Target, spermidine N(1)-acetyltransferase from Bacillales: MSTKRIHLTPFETTHIQYLHKWLNDERAIRMIGRTPLTYEEVVQEVENKRMNNDLILGIESDEKELVGWVFLKDIDYAHGRASIGILLSSESRGHGYGRMAMEQMIDLGFKQLRLNKIYLTTRGINEQAIALYEKIGFITEGKLRNHAYVDGKYVDTYFMGILASEWNK

Starting binder, a 66-residue minibinder: MKKKEREFIEFLEKNESVNPYYLERLKEALEEGETERAIVVLLILANQTPEPIRKKIKKFIEEIRK

Predicted starting complex, target first:
Amino acid sequence: MSTKRIHLTPFETTHIQYLHKWLNDERAIRMIGRTPLTYEEVVQEVENKRMNNDLILGIESDEKELVGWVFLKDIDYAHGRASIGILLSSESRGHGYGRMAMEQMIDLGFKQLRLNKIYLTTRGINEQAIALYEKIGFITEGKLRNHAYVDGKYVDTYFMGILASEWNK
Amino acid sequence: MKKKEREFIEFLEKNESVNPYYLERLKEALEEGETERAIVVLLILANQTPEPIRKKIKKFIEEIRK
């Protein structure tokens, strides 16, 4: 039985240095297939999310360490939907933090933002992530064939969603 | 509602940058003693509100979390 917990916290400017480190982690870069980012590029990415009215939250462990971030983007109140994203530091994986953070953000999105649907995309090669999302309650809605180039190969991208009516928390 | 909570609400009410819909949701949660719901609404407000007010909201979240 795990005793580790997290809570969500406002994302602050001082958190950007950690995000810069995580986005440039060599393993993460290879799996996502993106180039390394400068600190200034990460600052701009955060500012763009704020200008787009994305909901950006830090993930803090019970030891008061920032272990990741979770966000809602493309928030569409007229259609009641948003996309969810998450990134954890490599050191913090394996503790259930991702599941806990996503569940807290999903609950917020359904109950406080009154969204009807939350969705995501993920690479088909990320079998552990897909299994986690299914355990949370996401359902695969589509497969975008050869939608990404990762580690020398074209791979599929999966579109997954969860509805407010399916959320039992 | 506790005195510190009322004072913080009054502070937020004086700032036009604070989203009035979620400010009302915060007042309702605090009046009902629903601390966990109040924290969630404060997270939304912090995200929508520019500095220096965002940092004050975070400080208040920390205070009511114990």

The site combines the target's strand residues H7, L8, T9, L55, I56 and L57 with a loop carrying P10 and E12 and a helical patch around L108, Q112 and L113. The binder's third helix lies across the middle, its second reaches target L113, and its fourth runs past target H7, P10 and E12.

All structures and binding effects here are computed, not measured. Each candidate mutates the best binder so far, called the parent, and is compared with it.

## Candidate 1

L43F+A46G+K58I is predicted to impair binding. In the third helix, F43 keeps target P10 and L57 and reaches L108, but gives up the leucine's contacts with L8 and T9. G46 lacks the methyl group that rested on target P10. I58, in the fourth helix, still touches target E12 but cannot form lysine's salt bridge. Any of these losses could contribute.

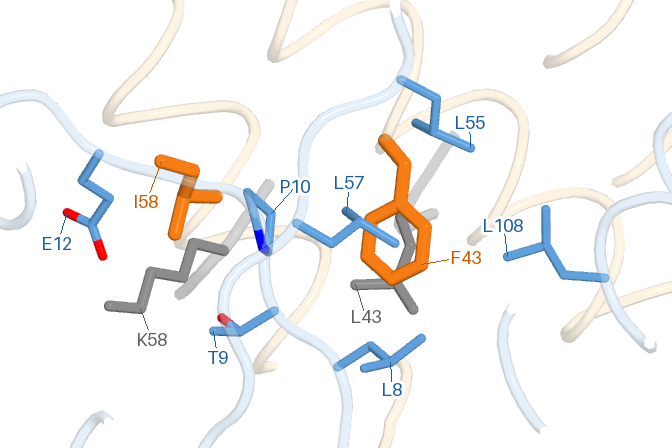
L43F and K58I near target L8, T9, P10, E12 and L57, with old side chains gray, new ones orange and target residues blue. In every panel, a dashed line is a polar contact in that particular model; a bond that most other predictions lack is treated as absent in the text.

## Candidate 2

Y22F+R37Y+V41I ranks far lower together with R54K, the candidate's other mutation. No reliable placement on the target emerges, so new contacts cannot be read. In the parent, Y22 touches target L113, R37 and V41 only graze Q112, and R54 sits near the like-charged R50. Most of these substitutions are conservative, and the old contacts do not explain so large a drop.

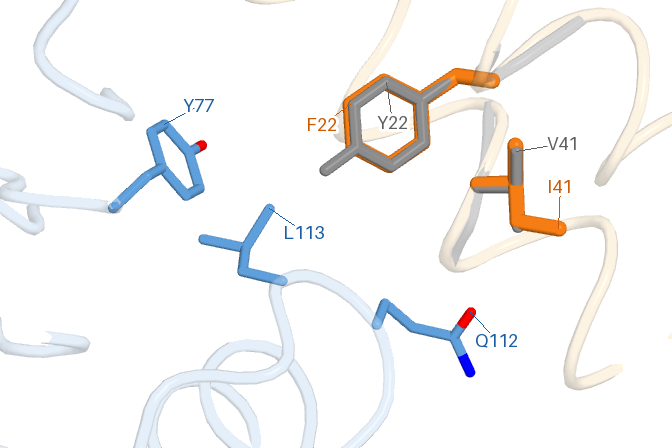
Y22F and V41I laid onto the parent's pose, beside target Y77, Q112 and L113.

## Candidate 3

Y22K+L43M+I44E+K58Y is expected to be a much weaker binder, and its position on the target is uncertain. Charges replace the binder's Y22 and I44, which meet target L113 and, for I44, L108; burying charge against leucines is usually costly. M43 changes the shape of a central contact, and Y58 cannot make the salt bridge to target E12.

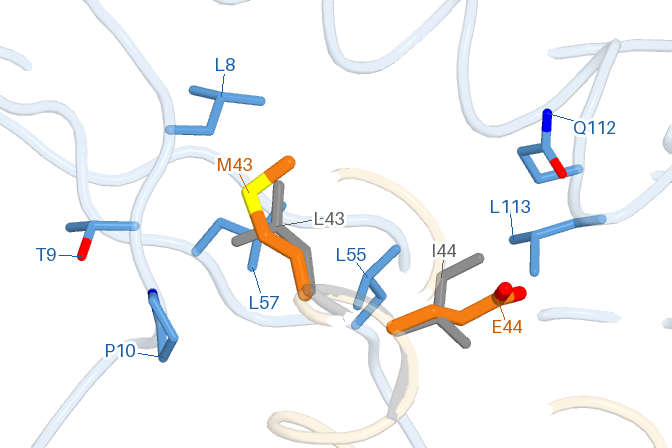
L43M and I44E laid onto the parent's pose, near target L8, P10, L57 and L113.

## Candidate 4

A46F+R54Q+K58R+R65H brings a large predicted loss, with no dependable model of the complex. The binder's A46 lies against target P10, where a phenyl ring may not fit. H65 is shorter than the arginine that touches target H7 and hydrogen-bonds to the L8 backbone. R58 keeps its charge and Q54 removes one near target R50, but their separate effects are unknown.

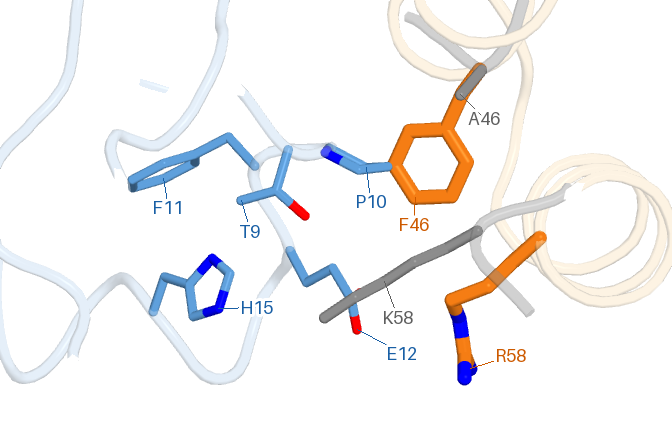
K58R and A46F near target T9, P10, F11 and E12.

## Candidate 5

R37Q+N47M+K55Y is predicted to bind far worse and finds no convincing pose. In the parent's third helix, N47 hydrogen-bonds to the backbone of target D54 and I56, a role methionine is poorly equipped for. Y55 also removes the charge that pairs with target E12, while R37 has little contact to lose.

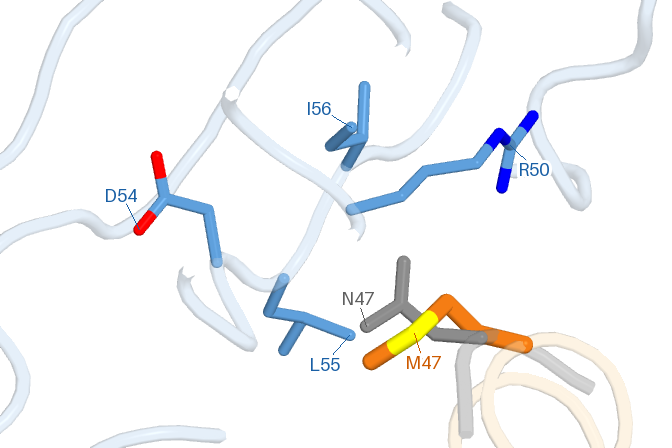
N47M beside target R50, D54, L55 and I56.

## Candidate 6

Y22L+I44L+N47A+R65K ranks far lower, again without a trustworthy pose. Alanine at binder position 47 has no polar group to offer the target backbone, a plausible cost. L22 and L44 remain hydrophobic but reshape the surface facing target L113, and K65 may not reach the L8 backbone as arginine does.

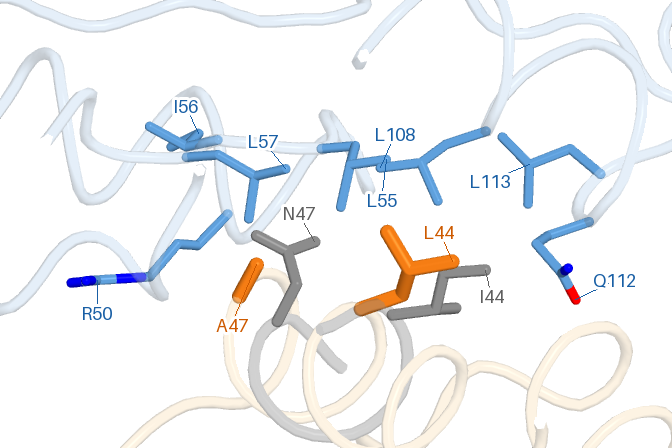
I44L and N47A near target L55, I56, L108 and L113.

## Candidate 7

Y22W+K66Q is predicted to improve binding and becomes the parent. In the second helix, W22 keeps tyrosine's contact with target L113 and extends to Q112, although the binder's I44 loses touch with L113. Position 66, at the binder's tail, makes no lasting contact before or after. The broader ring is therefore the likelier contributor, though it is not tested alone.

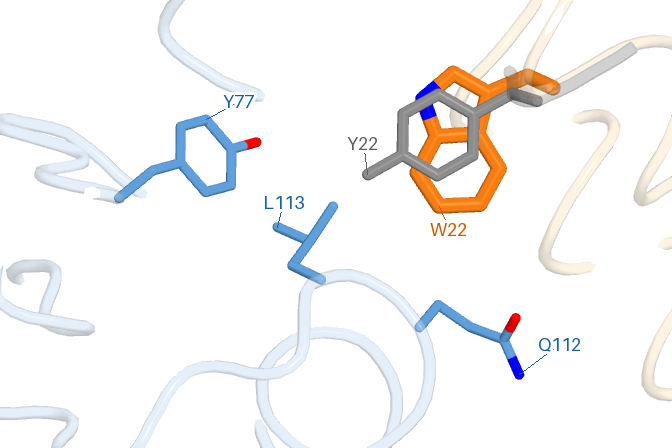
Y22W beside target Y77, Q112 and L113.

## Candidate 8

N15Q+R37Q+I44L+R65K gives a large predicted loss and cannot be placed reliably. The binder's N15, in a loop, and R37 have little or no target contact. I44 touches target L108 and Q112, and R65 binds the L8 backbone. I44L and R65K also appear in candidate 6, suggesting that similar chemistry may not suffice at one or both positions.

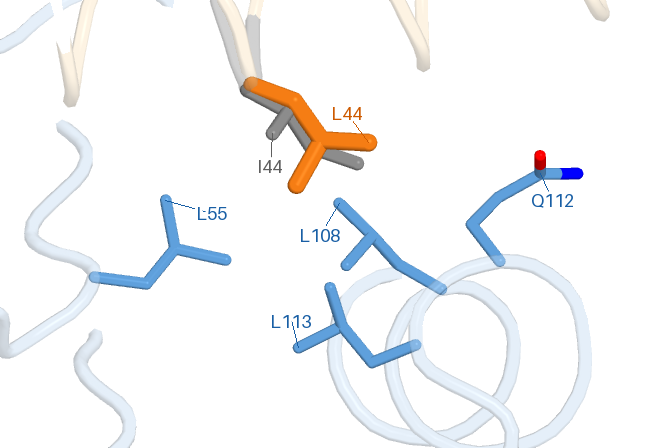
I44L laid onto the parent's pose, near target L55, L108, Q112 and L113.

## Candidate 9

With L43H+A46S+R65P, the binder is expected to be much weaker, and its pose is unresolved. H43 and S46 bring polar groups to the largely nonpolar surface around target P10. P65 removes the side chain that reaches target H7 and L8, and may disturb the end of the fourth helix.

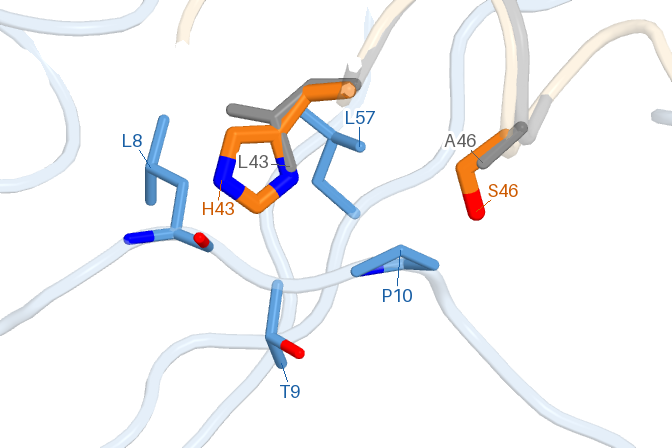
L43H and A46S laid onto the parent's pose, near target L8, T9, P10 and L57.

## Candidate 10

L43F+I44L+R54H ranks lower. As in candidate 1, F43 loses target L8 and T9. L44 trades target L108 and Q112 for L55, while H54 gains a hydrogen bond to E12. Elsewhere, the binder's W22 leaves Q112 and L113 for Y77, and N47 loses its bond to the D54 backbone. The new contacts apparently fail to offset this rearrangement.

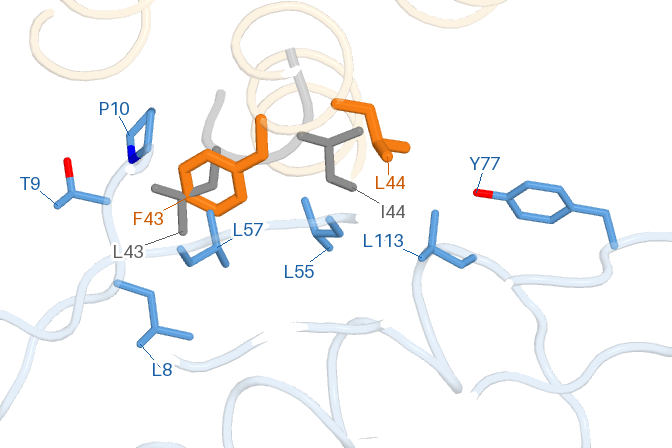
L43F and I44L near target L8, T9, P10, L55 and L57.

## Candidate 11

V40A+N47S+F60A is predicted to bind better, and all three mutations are carried forward. S47 preserves asparagine's hydrogen bonds to the backbone of target D54 and I56 and its contact with L55, and adds a backbone hydrogen bond with R50. A small polar side chain seems to suit this strand edge.

In the same helix, A40 keeps target Q112 but loses L108. Binder position 60 has no steady contact either way. The predicted gain comes despite the loss of the salt bridge from binder K55 to target E12, so that pair looks dispensable.

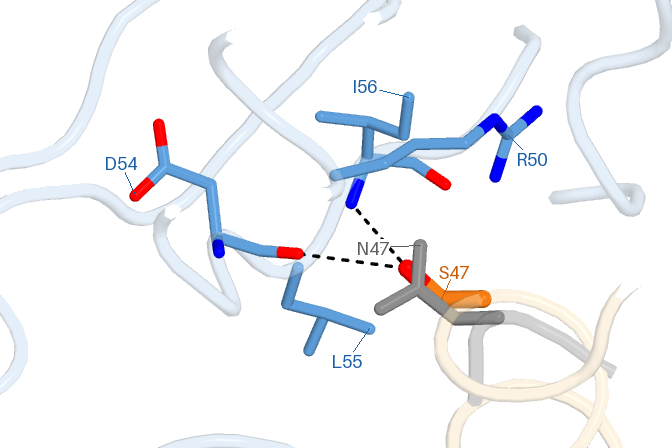
N47S beside target R50, D54, L55 and I56.

## Candidate 12

A40M+R54S+I61M is predicted to impair binding severely, leaving no credible pose. Methionine may crowd the space by target Q112 that alanine or valine occupies in earlier parents. M61 replaces a branched side chain resting on target P10. S54 removes a like charge near target R50, but any benefit is hidden.

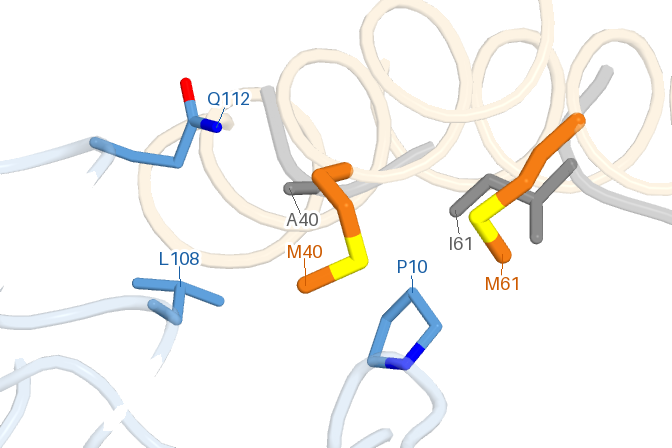
A40M and I61M near target P10, L108 and Q112.

## Candidate 13

W22M+I44Y+A46V+R65N ranks far lower, and the binder's placement is uncertain. M22 gives up the ring covering target Q112 and L113. Y44 and V46 add bulk against target L108 and P10, respectively, and N65 is probably too short to reach the L8 backbone. Several contact regions change at once, so no single cause stands out.

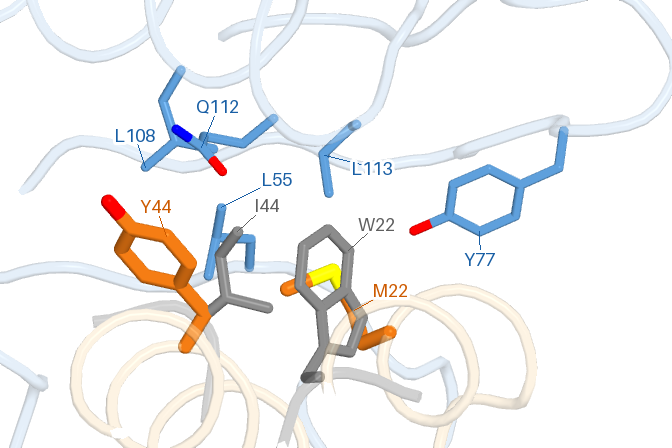
I44Y and W22M near target L55, L108, Q112 and L113.

## Candidate 14

I44V+R65M is expected to be a weaker binder. The smaller V44 touches target L113 in place of L55, L108 and Q112. M65 loses both target H7 and the hydrogen bond to the L8 backbone. The binder's L43 also slips from target L8 and T9, and W22 from Q112, suggesting that the mutated positions help seat their neighbors.

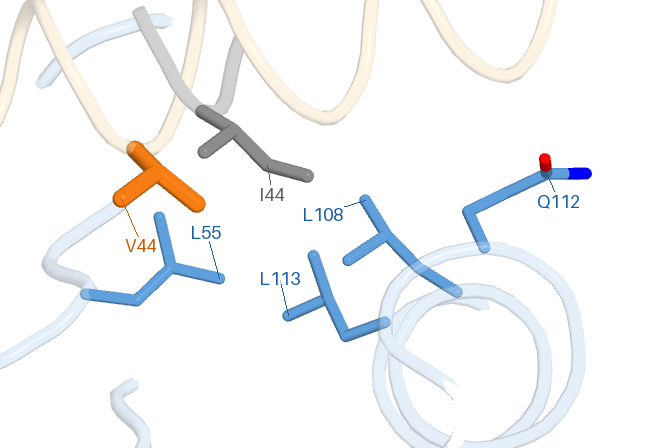
I44V beside target L55, L108, Q112 and L113.

## Candidate 15

A large predicted loss follows L43R+A46Q+R54W+K58R, with no well-defined complex. R43 puts a charge where leucine nestles among target L8, T9, P10, L57 and L108, probably a poor match. Q46 and W54 add bulk near target P10 and R50, respectively. R58 could in principle still pair with target E12.

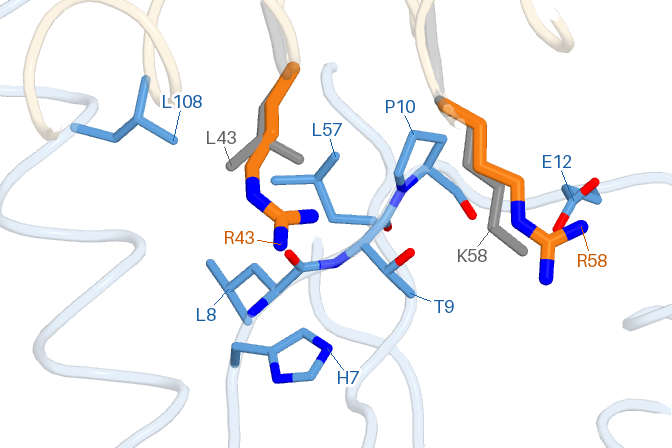
L43R and K58R laid onto the parent's pose, near target L8, P10, E12, L57 and L108.

## Candidate 16

F8H+N15Q+N19D+R37P ranks higher and is kept. Binder positions 8, in the first helix, and 15 and 19, in a loop, make no steady target contact before or after. P37 only brushes target Q112, as arginine does.

The interface changes elsewhere: the binder's R25 gains a hydrogen bond to target Q112, and E51 touches E12 and bonds to the T13 backbone, while I44 loses Q112. The mutations may subtly alter the binder's shape or seating, but their own contacts do not explain the result.

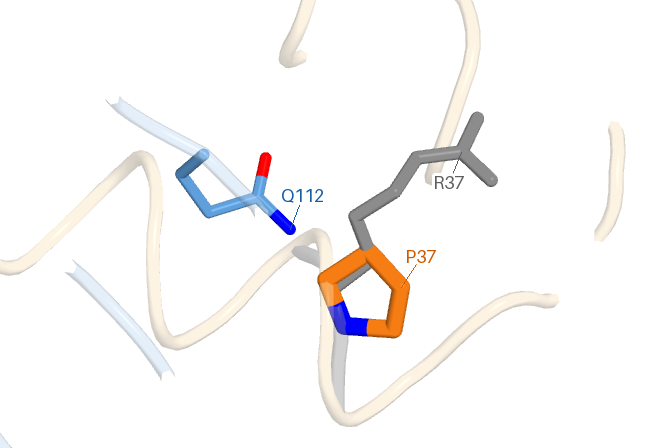
R37P beside target Q112.

## The resulting binder

Candidate 16 is the best overall. It is predicted to bind far better than the starting binder, with a confidently modelled interface, and carries F8H+N15Q+N19D+Y22W+R37P+V40A+N47S+F60A+K66Q.

Final sequence: MKKKEREHIEFLEKQESVDPYWLERLKEALEEGETEPAIAVLLILASQTPEPIRKKIKKAIEEIRQ

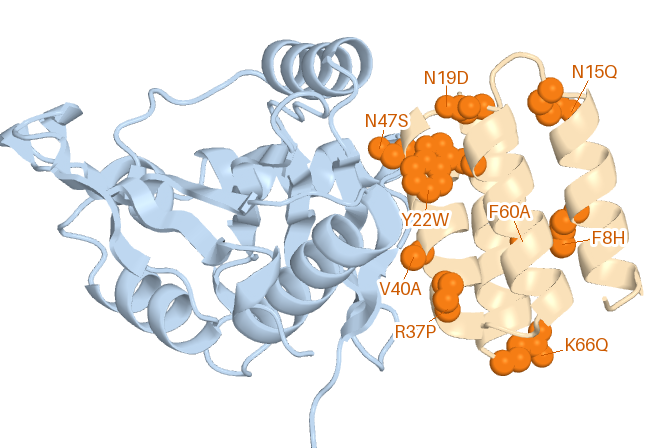
The whole final complex, with the target pale blue, the binder pale orange and side chains that differ from the start as orange spheres.

## What the target wants

The predictions favor a closely fitted, nonpolar center on the binder's third helix: L43 against target L8, T9, P10, L57 and L108, I44 against L55, L108 and L113, and the small A46 against P10. Every candidate that changes one of these ranks lower, though always with other mutations present. Nearby, they favor a small residue at binder position 40 and a compact hydrogen-bonding one, such as serine, at 47 for the backbone of target D54 and I56.

On one flank, the favored binder has a broad aromatic, W22, over target Q112 and L113, with R25 bonding to Q112. On the other, it keeps K58 paired with target E12, I61 on P10, E51 bonded to T13 and R65 reaching the L8 backbone.

The predictions argue against charge or extra bulk in the nonpolar center, a nonpolar residue at binder position 47, and replacing R65. Even conservative swaps at the center warrant caution, and no candidate that replaces binder R54 ranks higher, despite its like charge to target R50.